# Designing a nanobody against DOPA 4,5-dioxygenase

The target is DOPA 4,5-dioxygenase from *Babjeviella inositovora* NRRL Y-12698.

Target sequence: MSAETAHTTFFGNIEAYDVHVYYDNDNPGEKQFALDLHESFKTELADLVAKGDIRLLKFIDHSVGPHPTGMFKVDLRTTEAFVRAVPFFQISHGNLSVLIHPISDQGDLADHTKHALWLGEKQPLLLHVLK

Starting nanobody, numbered sequentially: EVQLVESGGGLVQPGGSLRLSCAASGFSFIGRPVAWFRQAPGKEREFVAESNPDGDTEYGASVVGRFTMSRDDSKNTVYLQMNSLRAEDTAVYYCAAPGSPSSRFRLPYWGQGTLVTVSS

All structures and outcomes here are computed predictions, plausible but untested by experiment.

## Round 1: F105→Y + Y109→S

Both mutations lie in the binder's CDR3, whose contacts are unknown because the starting design has no reliable placement. Introducing them is predicted to lower binding. The variant is also unplaced, so contacts offer no explanation.

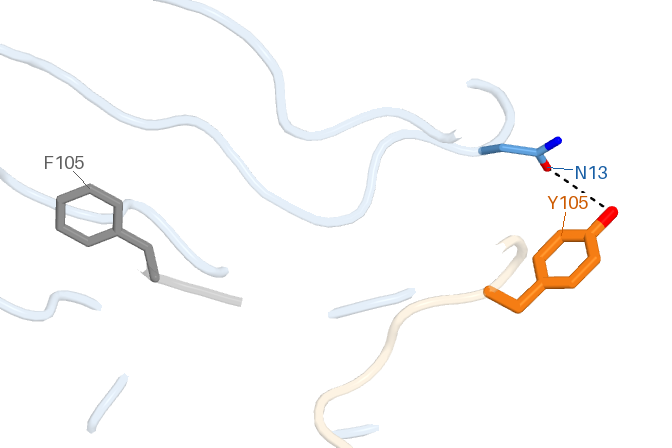
F105→Y near target N13, with the old binder laid onto the new pose (old side chain gray, new orange, target residues blue). Here and below, any dashes link polar atoms that lie close in one sampled model; only those that persist from model to model count as bonds in the text.

## Round 2: R104→K + F105→Y

Again these CDR3 residues have no established partners. Following the mutations, predicted binding is greatly enhanced, and this design becomes the incumbent.

Binder K104 and Y105 both hydrogen-bond through their backbones to target E15, and the tyrosine packs against target E15, A16, R77 and I103. The loop probably now has an anchor, though neither mutation is tested alone.

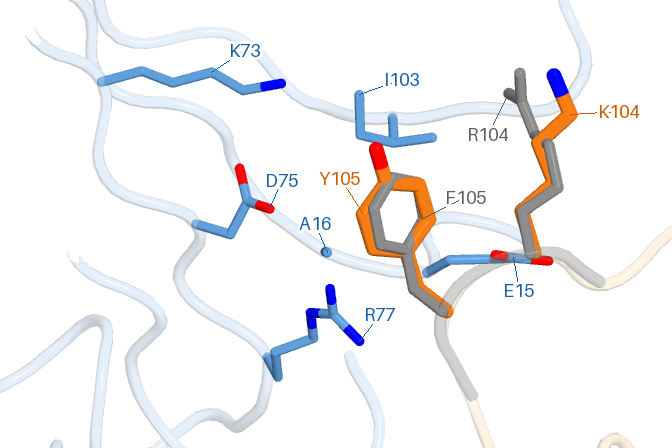
R104→K + F105→Y with target E15, A16, K73, D75, R77 and I103.

## Round 3: N52→Q + Y105→H + P108→K

Binder N52, in CDR2, has no lasting contact, Y105 sits against target E15 and A16, and P108 grazes target E4. By the model's reckoning, the variant binds far more weakly than the incumbent. It has no dependable pose, perhaps because histidine's smaller ring fills the tyrosine's site poorly.

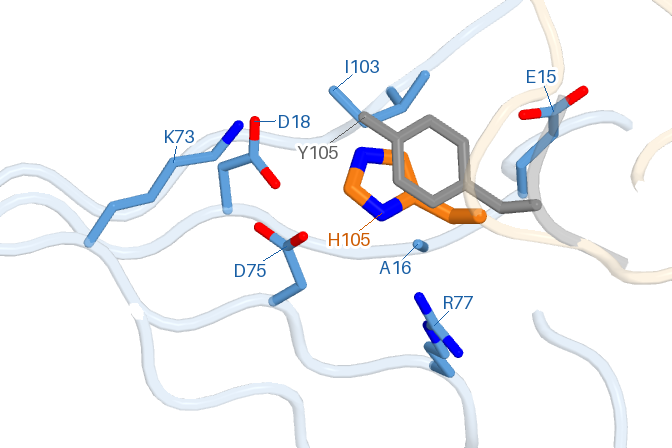
Y105→H with target E15, A16, D75 and R77.

## Round 4: E50→Y + E58→W + S102→Y + Y105→L

In CDR2, E50 forms salt bridges with target R55 and R77, and E58 with R55. Binder S102 brushes target E15, which Y105 packs against. These mutations are expected to lower binding sharply. The placement is lost, plausibly because two neutral aromatics cannot replace the acids facing the arginines.

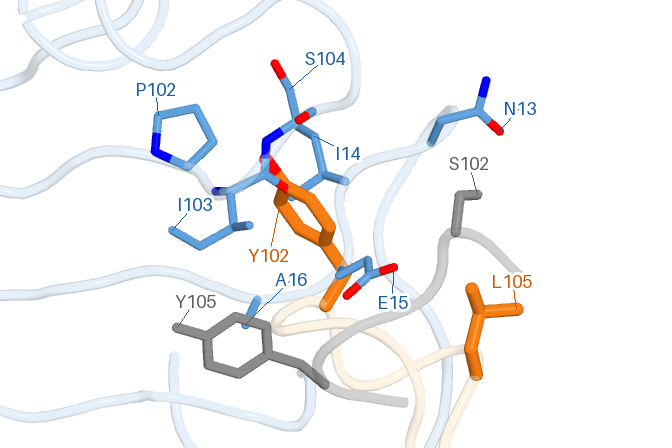
S102→Y + Y105→L, laid onto the incumbent's pose, near target N13, E15 and A16.

## Round 5: E58→R + S103→R + Y105→D + P108→T

Binder E58 pairs with target R55, S103 and Y105 hydrogen-bond to target E15, and P108 is peripheral. Afterwards, modelled binding is greatly reduced, and no clear pose remains. Repulsion may contribute, since the mutations put arginine where R55 is a neighbour and aspartate where E15 is.

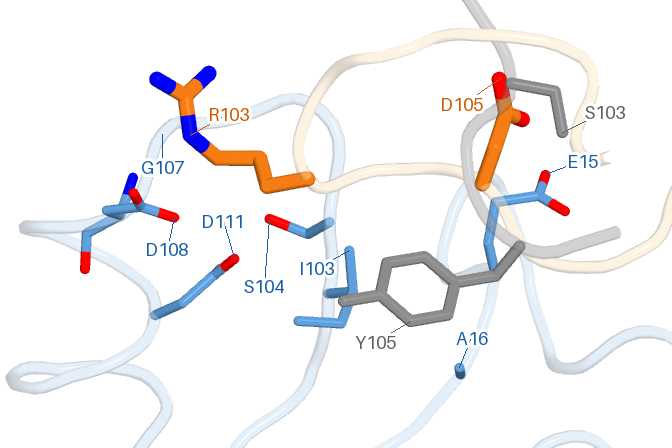
S103→R + Y105→D with target E15, A16 and I103.

## Round 6: E58→V + Y105→W + L107→S + Y109→F

Binder E58 and Y105 hold target R55 and E15 respectively, while L107 and Y109 have no persistent partners. The model makes this a much weaker binder than the incumbent, with an uncertain placement. Valine cannot form the salt bridge, and tryptophan may be too bulky for the tyrosine's site.

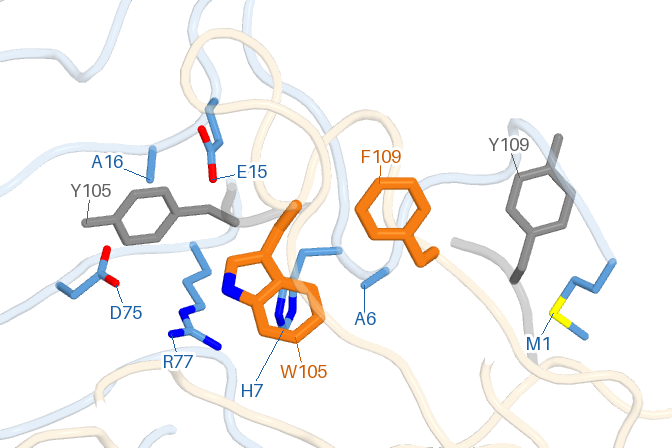
Y105→W + Y109→F with target M1, E15, A16 and R77.

## Round 7: L107→F + P108→K

At the end of CDR3, L107 has no regular contact and P108 only skims target E4. Introducing this pair is predicted to lower binding steeply. The pose dissolves, which such sparse contacts do not explain. A change in loop shape is one possibility.

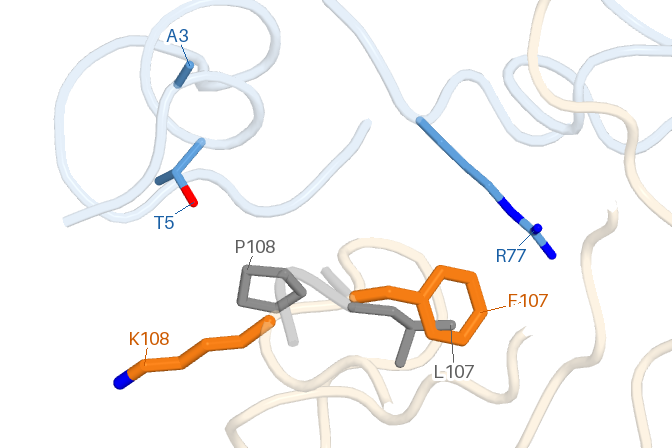
L107→F + P108→K near target A3, T5 and R77.

## Round 8: S103→N + R106→H

Binder S103 hydrogen-bonds to target E15, and R106 rests against target T9 and E15. Following the mutations, computed binding is much reduced. No trustworthy pose emerges. Histidine is shorter than arginine and mostly neutral, so it may suit this acidic neighbour less well.

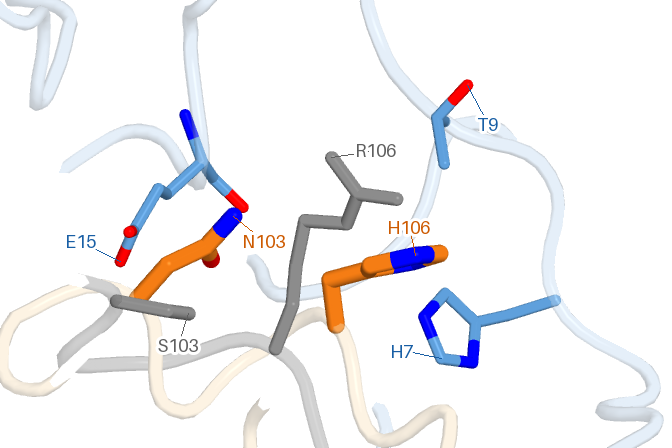
S103→N + R106→H, laid onto the incumbent's pose, near target H7, T9 and E15.

## Round 9: S28→A + F29→L + S103→F + P108→D

The CDR1 residues S28 and F29 make no sustained contact. Binder S103 hydrogen-bonds to target E15, and P108 lightly touches target E4. By the model's reckoning, the variant is a stronger binder, and all four mutations carry forward.

Binder F103 packs against E15, so the serine's hydrogen bond is evidently dispensable here. The other three new residues have no stable partners. Meanwhile Y105 gains hydrogen bonds to target D18 and K73, and R106 a backbone hydrogen bond to E15. CDR3 seems better seated, though no single mutation can take credit.

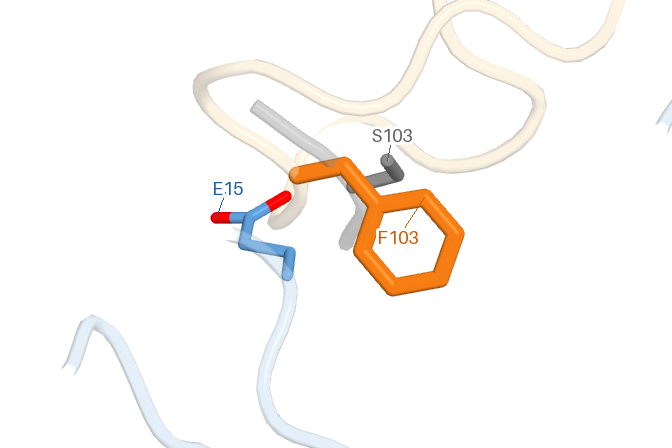
S103→F beside target E15.

## Round 10: P33→L + P98→T + S102→R

Binder P33 in CDR1 and P98 in CDR3 lack consistent contacts, and S102 brushes target E15. These mutations are expected to raise binding, and the variant becomes the incumbent.

Binder L33 grazes target R77, R102 grazes target E15 and D105, and T98 remains unengaged. Binder K104 gains a salt bridge to target D18, although it also approaches the positive K73. Binder E58 loses its salt bridge to R55, and Y105 its packing on target I103. Removing prolines may let the loops adjust, and arginine may suit the nearby acids.

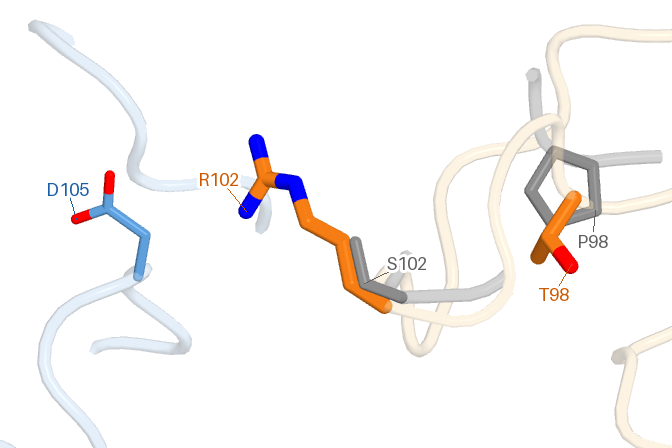
P98→T + S102→R, with target D105.

## Round 11: E58→F + F103→R + Y105→A + D108→Y

Binder E58 now packs against target R55 and F103 against E15, while D108 is free. Y105 hydrogen-bonds to target E15, D18, K73 and D75. After the mutations, predicted binding is greatly reduced and the placement becomes unreliable. Alanine removes both ring and hydroxyl from a richly connected position, a likely contributor.

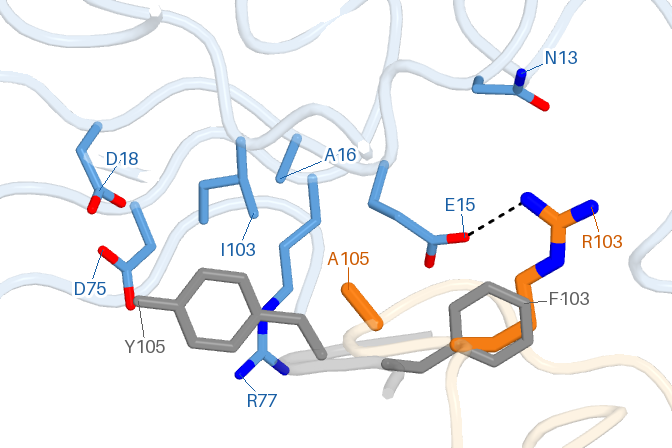
F103→R + Y105→A with target E15, A16, D18, D75 and R77.

## Round 12: K104→R + Y105→L + R106→Y + D108→W

Binder residues 104–106 all bond to target E15 through their backbones, K104 also pairs with target D18, and D108 has no steady partner. The model rates this variant far weaker than the incumbent and cannot place it firmly. Arginine keeps the charge at 104, but leucine probably cannot stand in for tyrosine's polar contacts.

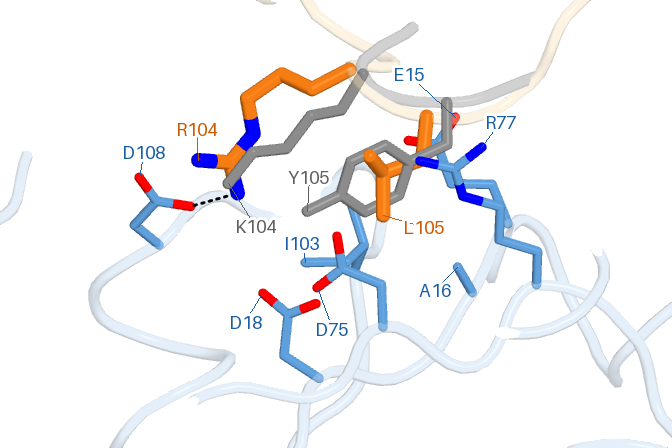
K104→R + Y105→L with target E15, D18, D75 and R77.

## Round 13: F103→R + K104→N + R106→H

All three binder residues contact target E15, and K104 bridges to target D18. Introducing these mutations is predicted to lower binding greatly. The pose is lost even with Y105 present, suggesting that the tyrosine needs its neighbours. Asparagine, for one, lacks lysine's reach and charge.

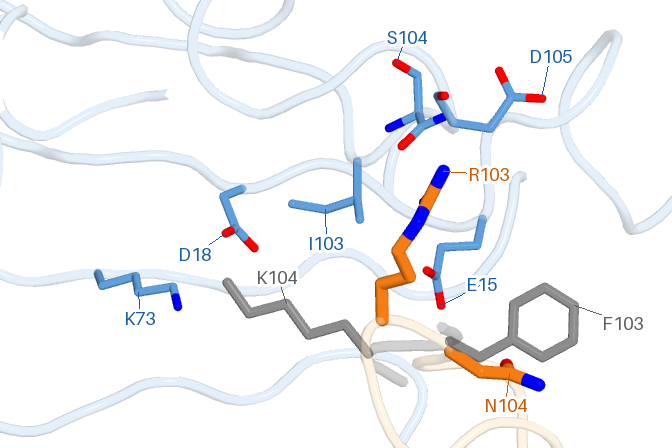
F103→R + K104→N, laid onto the incumbent's pose, with target E15, D18 and K73.

## Round 14: E50→S + Y105→V + R106→Y + D108→N

Binder E50 bridges target R55 and R77, Y105 and R106 grip target E15, and D108 stays clear. Following the mutations, modelled binding is sharply reduced. No convincing pose survives, probably because the CDR2 salt bridges and the tyrosine's network go together.

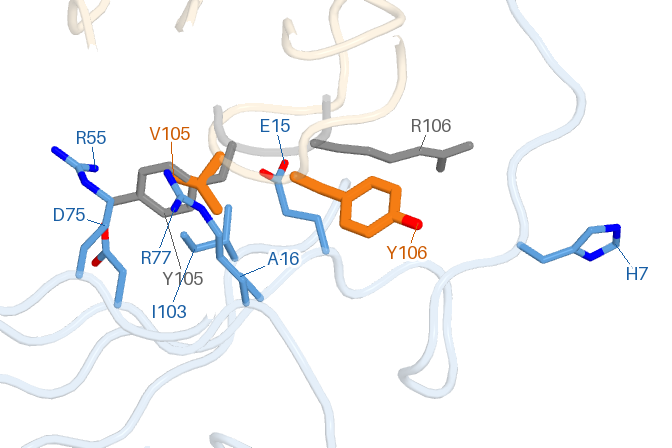
Y105→V + R106→Y with target H7, E15, D75 and R77.

## Round 15: R102→V + D108→G

Binder R102 lightly touches target E15 and D105, while binder D108 has no lasting contact. By the model's reckoning, the variant is a weaker binder than the incumbent.

The pose persists, with V102 brushing only E15 and G108 unengaged. Binder R106 gains packing on E15 and a hydrogen bond to the backbone of target I14, but K104 loses its salt bridge to D18. That bridge arrived in the same round as R102, hinting that the arginine helps position the loop, though glycine could also loosen it.

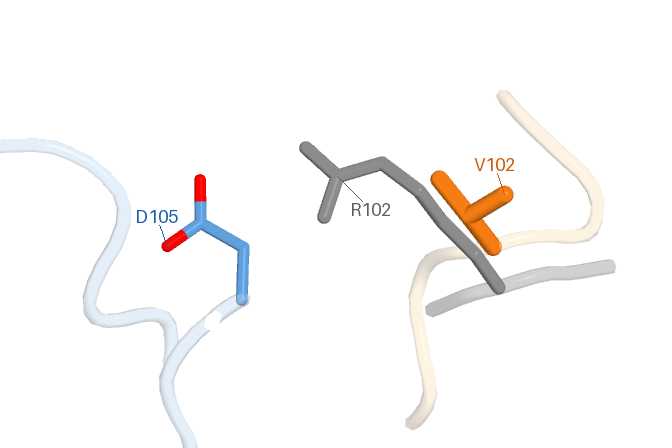
R102→V near target D105.

## Round 16: E50→Y + K104→Y + Y105→N

Binder E50 pairs with target R55 and R77, K104 with D18, and Y105 packs against A16, D75 and R77. These mutations are expected to lower binding severely. The placement becomes doubtful, plausibly because these salt bridges vanish along with the ring at 105.

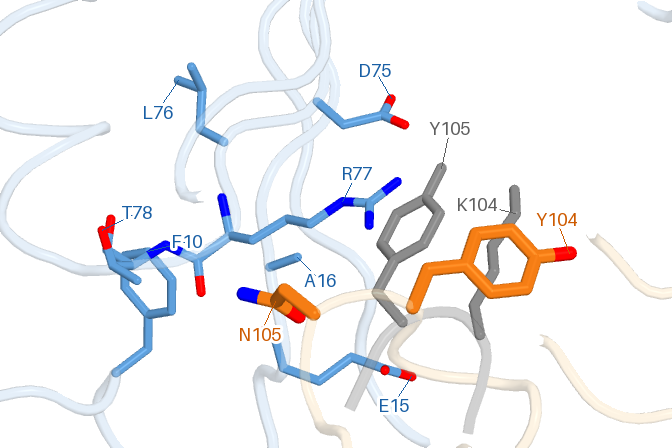
K104→Y + Y105→N, laid onto the incumbent's pose, near target E15, A16, D75 and R77.

## What this target wants

The best design combines the mutations of rounds 2, 9 and 10. It is predicted to bind far better than the start, with a moderately confident interface.

Final sequence: EVQLVESGGGLVQPGGSLRLSCAASGFALIGRLVAWFRQAPGKEREFVAESNPDGDTEYGASVVGRFTMSRDDSKNTVYLQMNSLRAEDTAVYYCAATGSPRFKYRLDYWGQGTLVTVSS

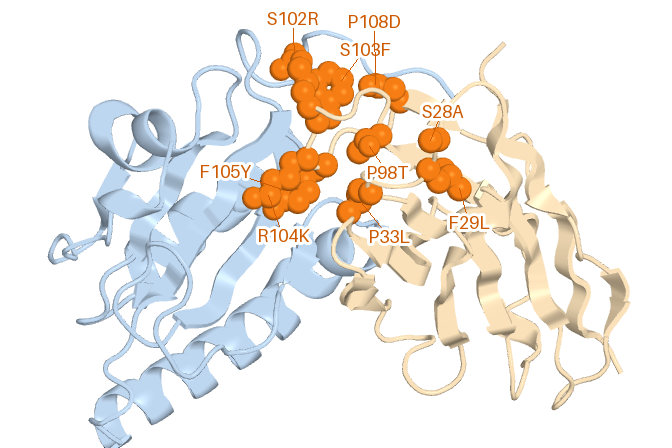
The final complex, with the target pale blue, the binder pale orange and mutated side chains as orange spheres.

The predictions favor a CDR3 whose backbone at 104–106 hydrogen-bonds to target E15. Tyrosine at 105 is central, packing against target A16, D75 and R77 and hydrogen-bonding to D18, K73 and D75. Around it, they favor lysine at 104 for target D18, phenylalanine at 103 against E15, arginine at 106 and, more tentatively, arginine at 102.

In CDR2, they favor glutamate at 50, facing target R55 and R77, and at 58, against R55. The framework contributes too, though it is never varied: binder E44 pairs with target K51, R45 packs on M1, and F47 lies against G52 and R55 with a backbone hydrogen bond to A50.

The predictions disfavor replacing binder Y105, removing the CDR2 acids or putting lysine at 108. Every such variant carries other mutations, however, so these warnings apply most firmly to the combinations tried.